Student: The target is Clostridium citrate lyase holo-[acyl-carrier protein] synthase: MMGRCNSLAEDIKERINLQDKLIKKYNMPLVSISFNCLTELKMNNTIFDIVQTIEGIVSDMFSPYIYFILSRETSEGYNSIFIINRNALEIKKIALQIEENHLLGKCINIDVFNKDTKKISRIDIGKLKRRCYLCNGDAEKCIKNKKHSQKDMVKYAYDKYKQYAYECMRNRNLIK

The starting minibinder is: MERIVPYTIEVKGGLVIEAEVTYKGVKILKAKVVNKDSEEEKKKLAKKIQEILKEVYLQVKSN

Here is the predicted structure of the unmutated complex.
């Protein structure tokens, strides 16, 4: 299959514009799930699977309130967008618990936008800014300064996904 | 060469659409109805999908 590709910046702008239009059209908060890139990296199947795994968890947790789920594959990789009829601050609290407590949570961003298209920050709910999963420094500075290699990001993601898959298989065997 | 963007749309109530979106239009690849409700509910789901695909197409076309 051959096709023309946008640049990363073009795909980000397209996604943000789409998200803004969806929020305004449906007058509901929006959740956007993506891989937590510390620097530019090539997407691969493991990164796709991580985001898709978290998509499933969010879908299960908010099931009765979800209006629809829209996912797409661009130069950003796999991105999942939810329109959810529930209080945006409550969504953010749950999203943060997934990011902090799920085995794959450090690997992904679960961004929450309120009905005014404003992104809700961790500080807005009284929590600290996000830490880098590779060095435990300021995550925003690591991205800005391109502090970490693609190899280190891919290795971290692979190791975490491998651990997650092992625990899932073990749990299924215990149930039987 | 035409840019092709794969989308998946899941509407609560039992419809999942896989589509490819281009500057020329939307190509539906697969549609699966999971929950079989009344014909009126099926029409509501179809209308909702059409509205979502319209917004997606407009963003791809404008880019």

Tutor: Every structure and effect here is a computational prediction, not a measurement.

Student: Binder Met1 touches target Met2, Arg3 salt-bridges target Asp11 and Glu14, and Thr8 and Glu10 pair backbones with target Ser71 and Ile69. Are glutamates in place of Met1 and Arg3, asparagine in place of Thr8 and methionine in place of Glu10 worth keeping?

Tutor: No, predicted binding declines, with no reliable pose. Reversing Arg3's charge may contribute.

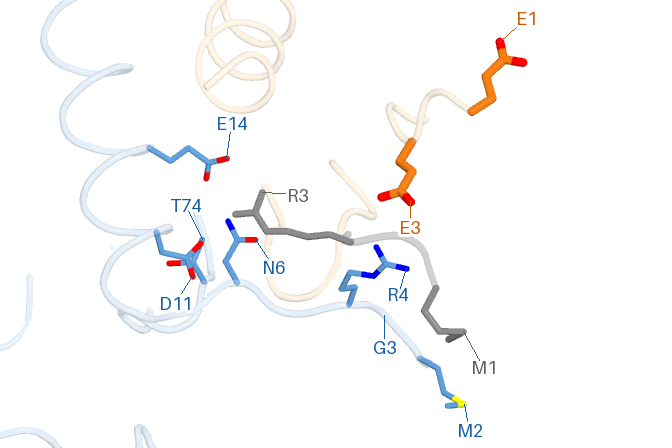
Glutamates (orange) in place of Met1 and Arg3 (gray), overlaid on the earlier pose, with target Met2, Asp11 and Glu14 (blue). These views use one predicted model apiece and draw its polar contacts as dashes; the discussion ignores those that don't recur across predictions.

Student: Binder Ile9, Glu10, Lys12 and Asn63 touch target Leu70, Ile69, Ile66 and Glu14, respectively. Do valine, aspartate, leucine and aspartate in their places compromise recognition?

Tutor: Yes, modelled recognition suffers. The binder's placement becomes uncertain, so contacts cannot explain why.

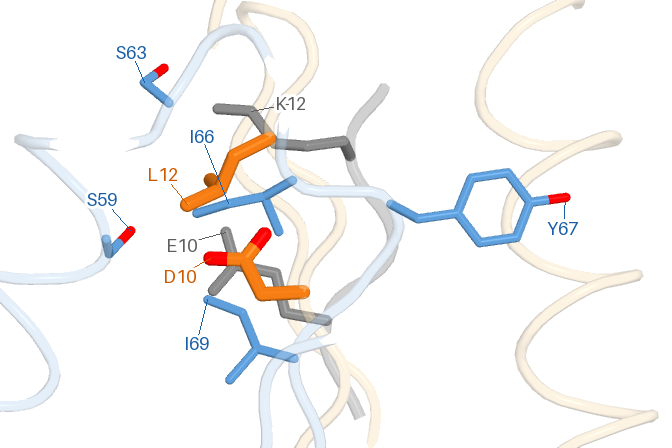
Leucine in place of Lys12 and aspartate in place of Glu10, with target Ile66 and Ile69.

Student: How would lysine in place of Tyr23, a loop residue without stable target contacts, change the interaction?

Tutor: It is predicted to strengthen it greatly. Lysine finds no lasting partner either, leaving the gain unexplained. This design becomes the template for subsequent swaps.

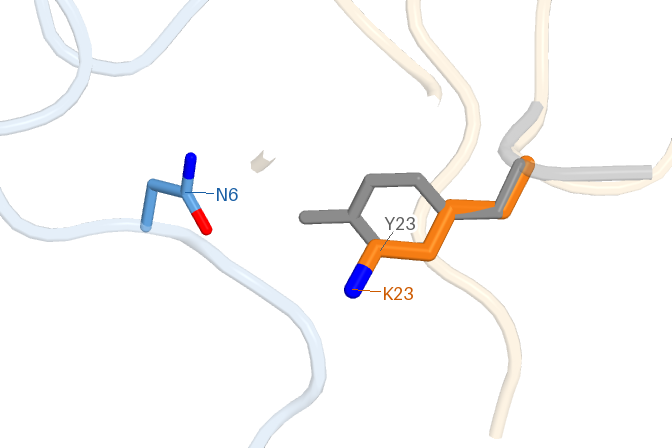
Lysine in place of Tyr23, with target Asn6.

Student: Binder Pro6 touches target Glu73; Lys12, target Ser59, Ser63 and Ile66; Lys48, target Tyr67; and Gln59, target Asn17 and Leu18. With tyrosine, phenylalanine, glutamate and glutamate in their respective places, is binding weaker or stronger?

Tutor: Weaker, the prediction says, although binder Glu59 salt-bridges target Lys21 and binder Glu48 hydrogen-bonds target Tyr26. Losing proline's rigidity or Lys12's contacts may outweigh those additions.

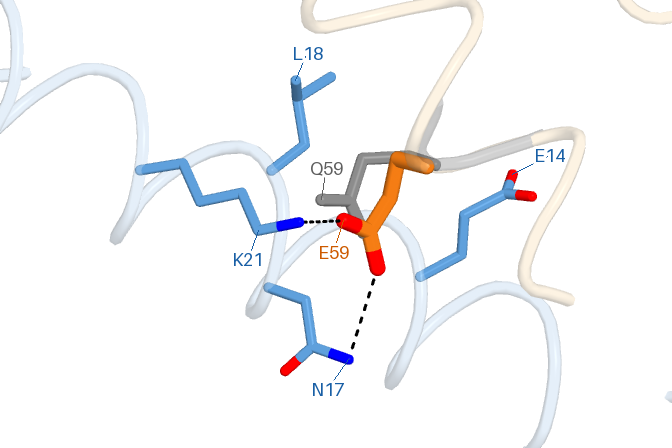
Glutamate in place of Gln59, with target Asn17, Leu18 and Lys21.

Student: Does arginine in place of Glu2, a loop residue grazing target Arg4, strengthen or weaken the complex?

Tutor: It weakens the modelled complex sharply, leaving no dependable pose. Repulsion between the two arginines is plausible.

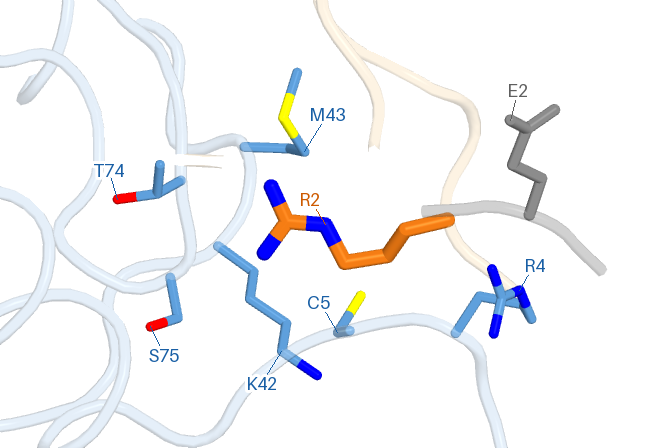
Arginine in place of Glu2, overlaid on the earlier pose, with target Arg4 and Lys42.

Student: Summarise the consequence of valine in place of Pro6, which packs and pairs backbones with target Glu73.

Tutor: Greatly reduced predicted binding. Valine only brushes the target, and the backbone hydrogen bond disappears. Proline may shape the binder's first strand for pairing.

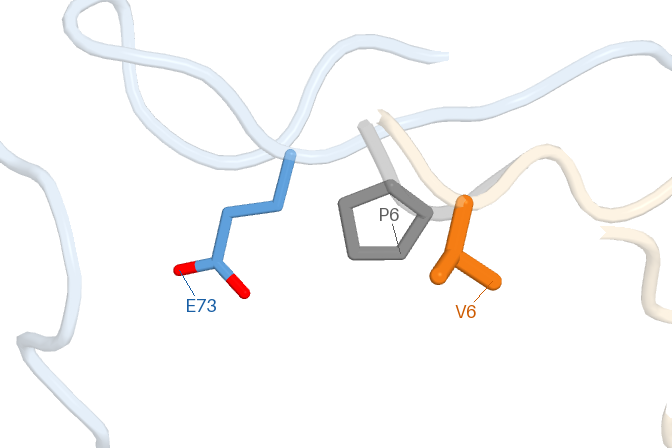
Valine in place of Pro6, with target Glu73.

Student: Binder Tyr7 touches target Leu18, Leu70 and Arg72; Glu10, target Ile69; Ile49, nothing consistently; and Gln59, target Asn17 and Leu18. Are valine, arginine, alanine and glutamate in their respective places worth keeping?

Tutor: Yes, predicted binding improves, and this becomes the template. Binder Val7 makes little contact and Ala49 nothing steady, but Arg10 and Glu59 salt-bridge target Glu55 and Lys21, while binder Lys12 pairs backbones with target Tyr67. Matched charges and longer strand pairing may help, though no swap earns individual credit.

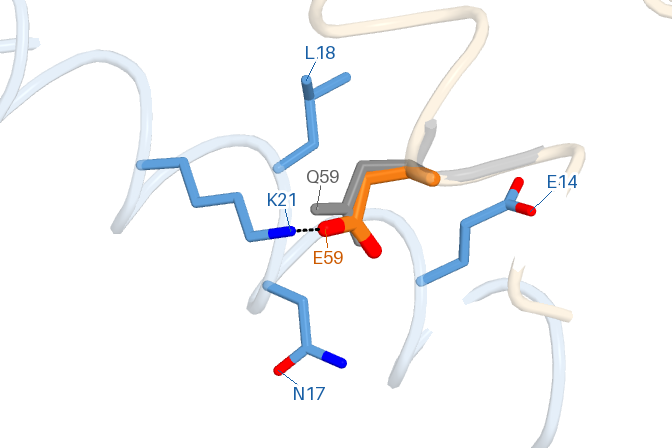
Glutamate in place of Gln59, with target Asn17, Leu18 and Lys21.

Student: Does tyrosine in place of Val60, a helix residue skimming target Glu14, compromise recognition?

Tutor: No, computed recognition is essentially unaffected, despite a new backbone hydrogen bond with target Glu14. The position seems peripheral, and the template stands.

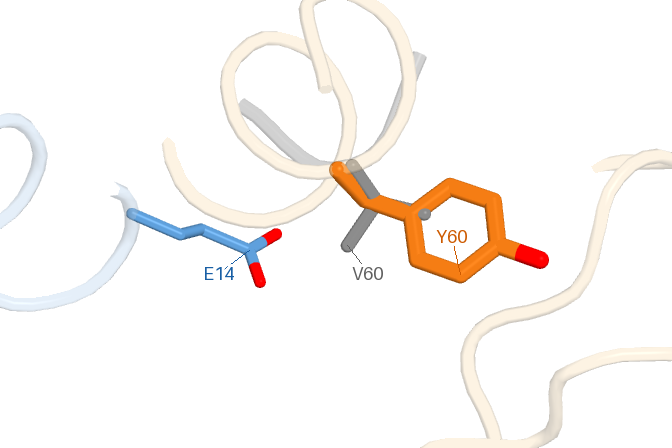
Tyrosine in place of Val60, with target Glu14.

Student: Binder Val7 grazes target Arg72, Ile9 touches target Leu70, Ile17 lacks steady contact, and Glu59 salt-bridges target Lys21. How would threonine, leucine, threonine and glutamine in their respective places change the interaction?

Tutor: Little change is expected, so the template stays. The bridge goes, but binder Thr7 rests against target Arg72 and binder Leu9 additionally reaches target Phe68, perhaps compensating.

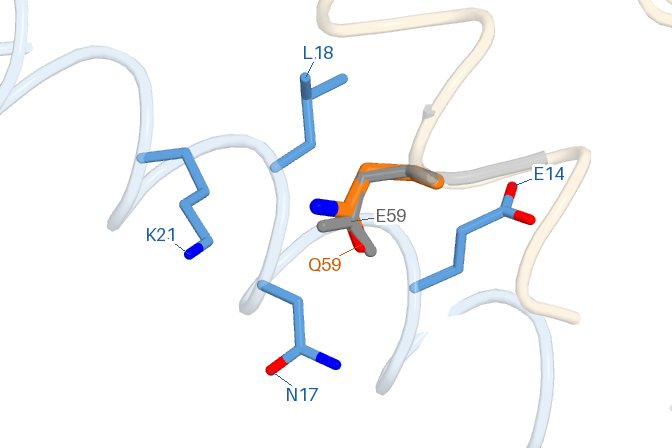
Glutamine in place of Glu59, with target Glu14 and Lys21.

Student: Would aspartate in place of Glu59, target Lys21's partner, bind weaker or stronger than the template?

Tutor: Roughly equally in the prediction, so it isn't adopted. The shorter acid loses the bridge and sits near negatively charged target Glu14, suggesting that bridge is dispensable.

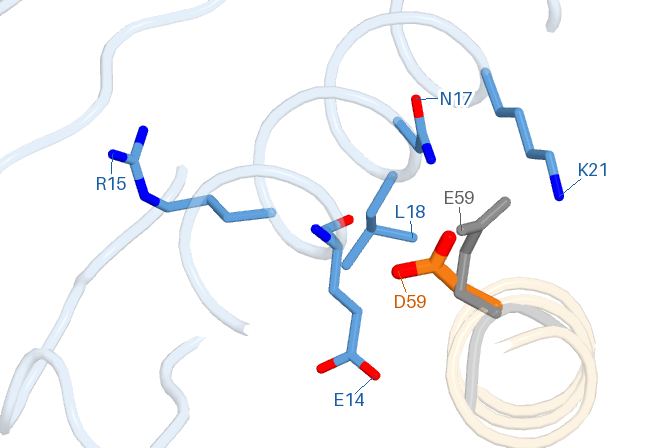
Aspartate in place of Glu59, with target Glu14 and Lys21.

Student: Binder Glu2 and Glu51 graze target Arg4 and Lys25, respectively; Arg3 bridges target Asp11 and Glu14. Does lysine in place of each, plus phenylalanine in place of Arg10, target Glu55's partner, strengthen or weaken the complex?

Tutor: It weakens the predicted complex. Binder Lys3 keeps both bridges, while Phe10 keeps backbone pairing but cannot form a salt bridge. That loss, or added positive charge near basic target residues, could be responsible.

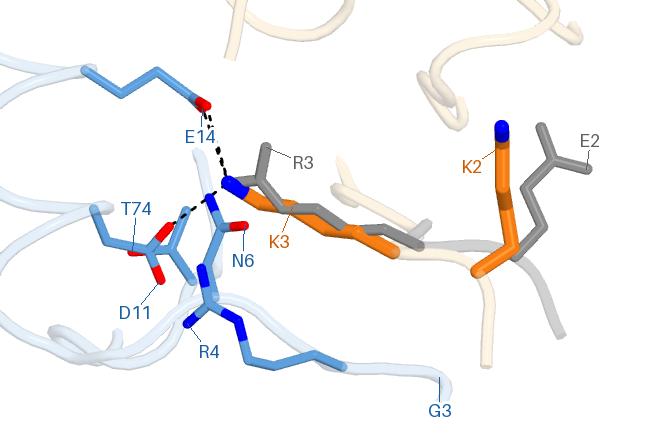
Lysines in place of Glu2 and Arg3, with target Arg4, Asp11 and Glu14.

Student: Summarise the consequence of aspartate in place of Ile9, which lies against target Leu70.

Tutor: Severely reduced predicted binding, without a trustworthy pose. Burying a charge against leucine is probably costly, and aspartate suits strands poorly.

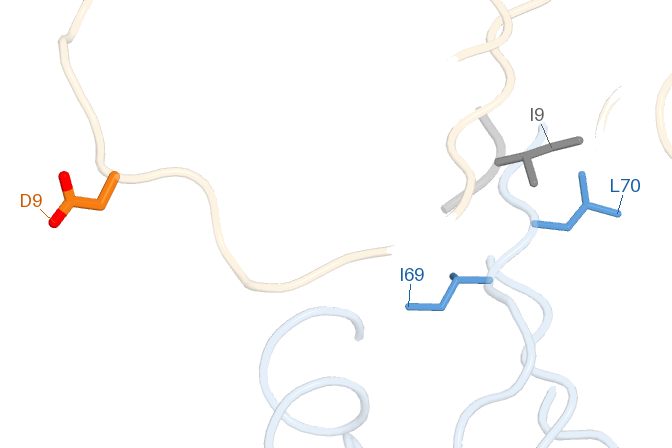
Aspartate in place of Ile9, overlaid on the earlier pose, with target Ile69 and Leu70.

Student: Binder Lys12 touches target Ile66 and hydrogen-bonds the target backbone at Pro64 and Tyr67. Is aspartate in its place worth keeping?

Tutor: Not especially; modelled binding barely changes. Aspartate merely brushes target Tyr67, so these loop contacts apparently contribute little.

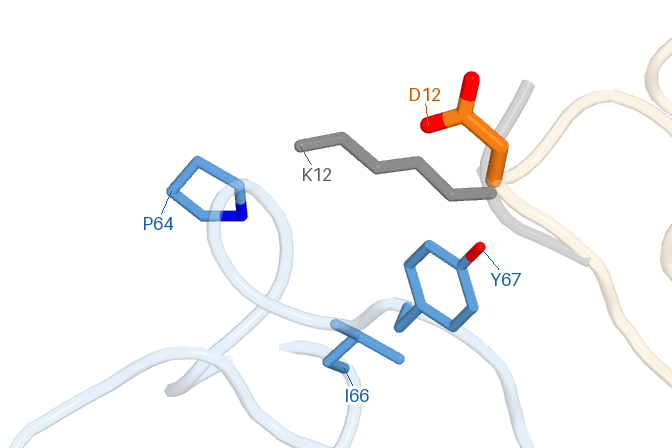
Aspartate in place of Lys12, with target Pro64, Ile66 and Tyr67.

Student: Binder Arg3 bridges target Asp11 and Glu14, Val7 grazes target Arg72, Glu51 skims target Lys25, and Glu59 bridges target Lys21. Do lysine, threonine, tryptophan and threonine in their respective places compromise recognition?

Tutor: Yes, predicted recognition falls steeply. Binder Lys3 keeps its bridges, but Thr59 leaves target Asn17, Leu18 and Lys21. Binder Trp51 leans on target Lys25, while binder Glu55 trades target Leu22 and Lys25 for Lys21. Disturbed helix packing may be the cause.

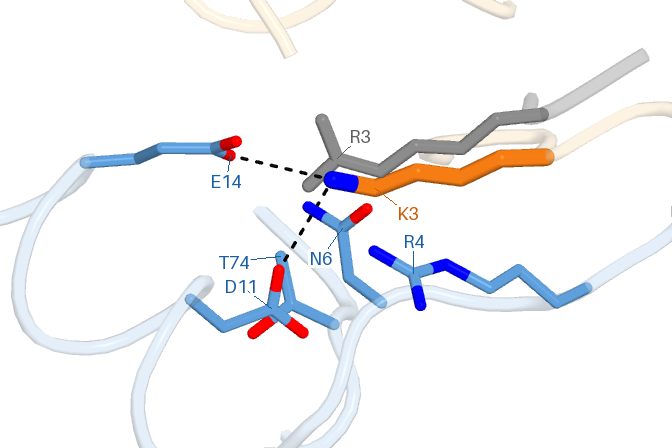
Lysine in place of Arg3, with target Asp11 and Glu14.

Student: How would glutamate in place of Arg3 alone, the partner of those two target acids, change the interaction?

Tutor: It is expected to weaken it. Glutamate hydrogen-bonds target Asn6's backbone but loses both bridges and sits near target Asp11. This acidic patch probably prefers a positive partner.

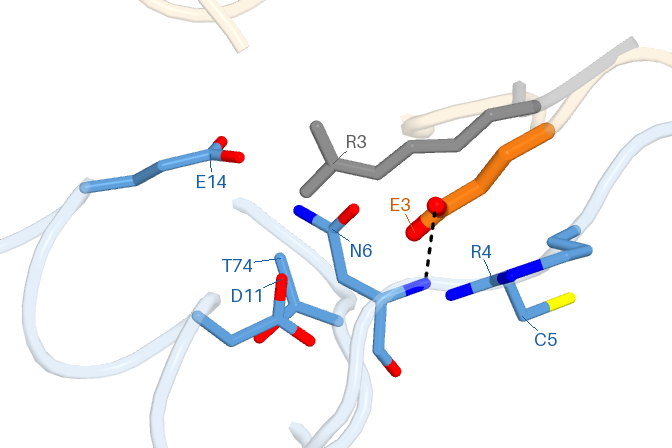
Glutamate in place of Arg3, with target Asn6, Asp11 and Glu14.

Student: Binder Ile9 touches target Leu70; Lys12, target Pro64, Ile66 and Tyr67; Ile52, target Phe68 and Leu70; and Glu59, target Asn17, Leu18 and Lys21. With methionine, leucine, leucine and serine in their respective places, is binding weaker or stronger?

Tutor: Weaker, by prediction. Binder Met9 and Leu52 both lose target Leu70, and binder Ser59 retains only target Leu18. Looser hydrophobic packing is a likely reason, though no swap is isolated.

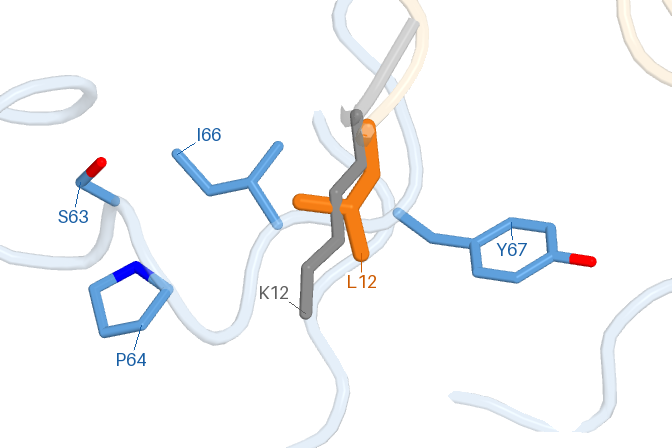
Leucine in place of Lys12, with target Pro64, Ile66 and Tyr67.

Student: Which design is best overall?

Tutor: The one carrying Lys23 together with Val7, Arg10, Ala49 and Glu59, predicted to bind far better than the start: MERIVPVTIRVKGGLVIEAEVTKKGVKILKAKVVNKDSEEEKKKLAKKAQEILKEVYLEVKSN

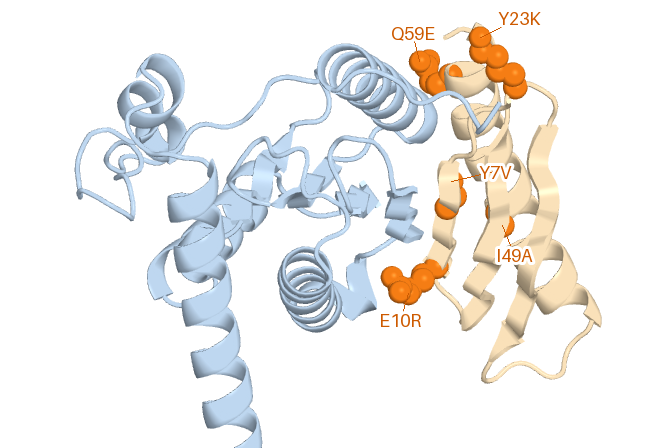
The final complex, with the target pale blue, the binder pale orange and side chains differing from the start as orange spheres.

Student: What does this target want from a binder?

Tutor: The predictions favor a strand pairing with the target's backbone through binder positions 6, 8 and 10, with proline at 6. Beside it, hydrophobic binder Ile9, Ile52 and Val56 cover target Leu18, Phe68 and Leu70. They also favor a positive side chain at binder position 3, facing target Asp11 and Glu14, possibly arginine at 10, and lysine over tyrosine at 23, for unclear reasons. Binder positions 12, 59 and 60 tolerate some change. Avoid arginine at 2, valine at 6, and acids at 3 or 9.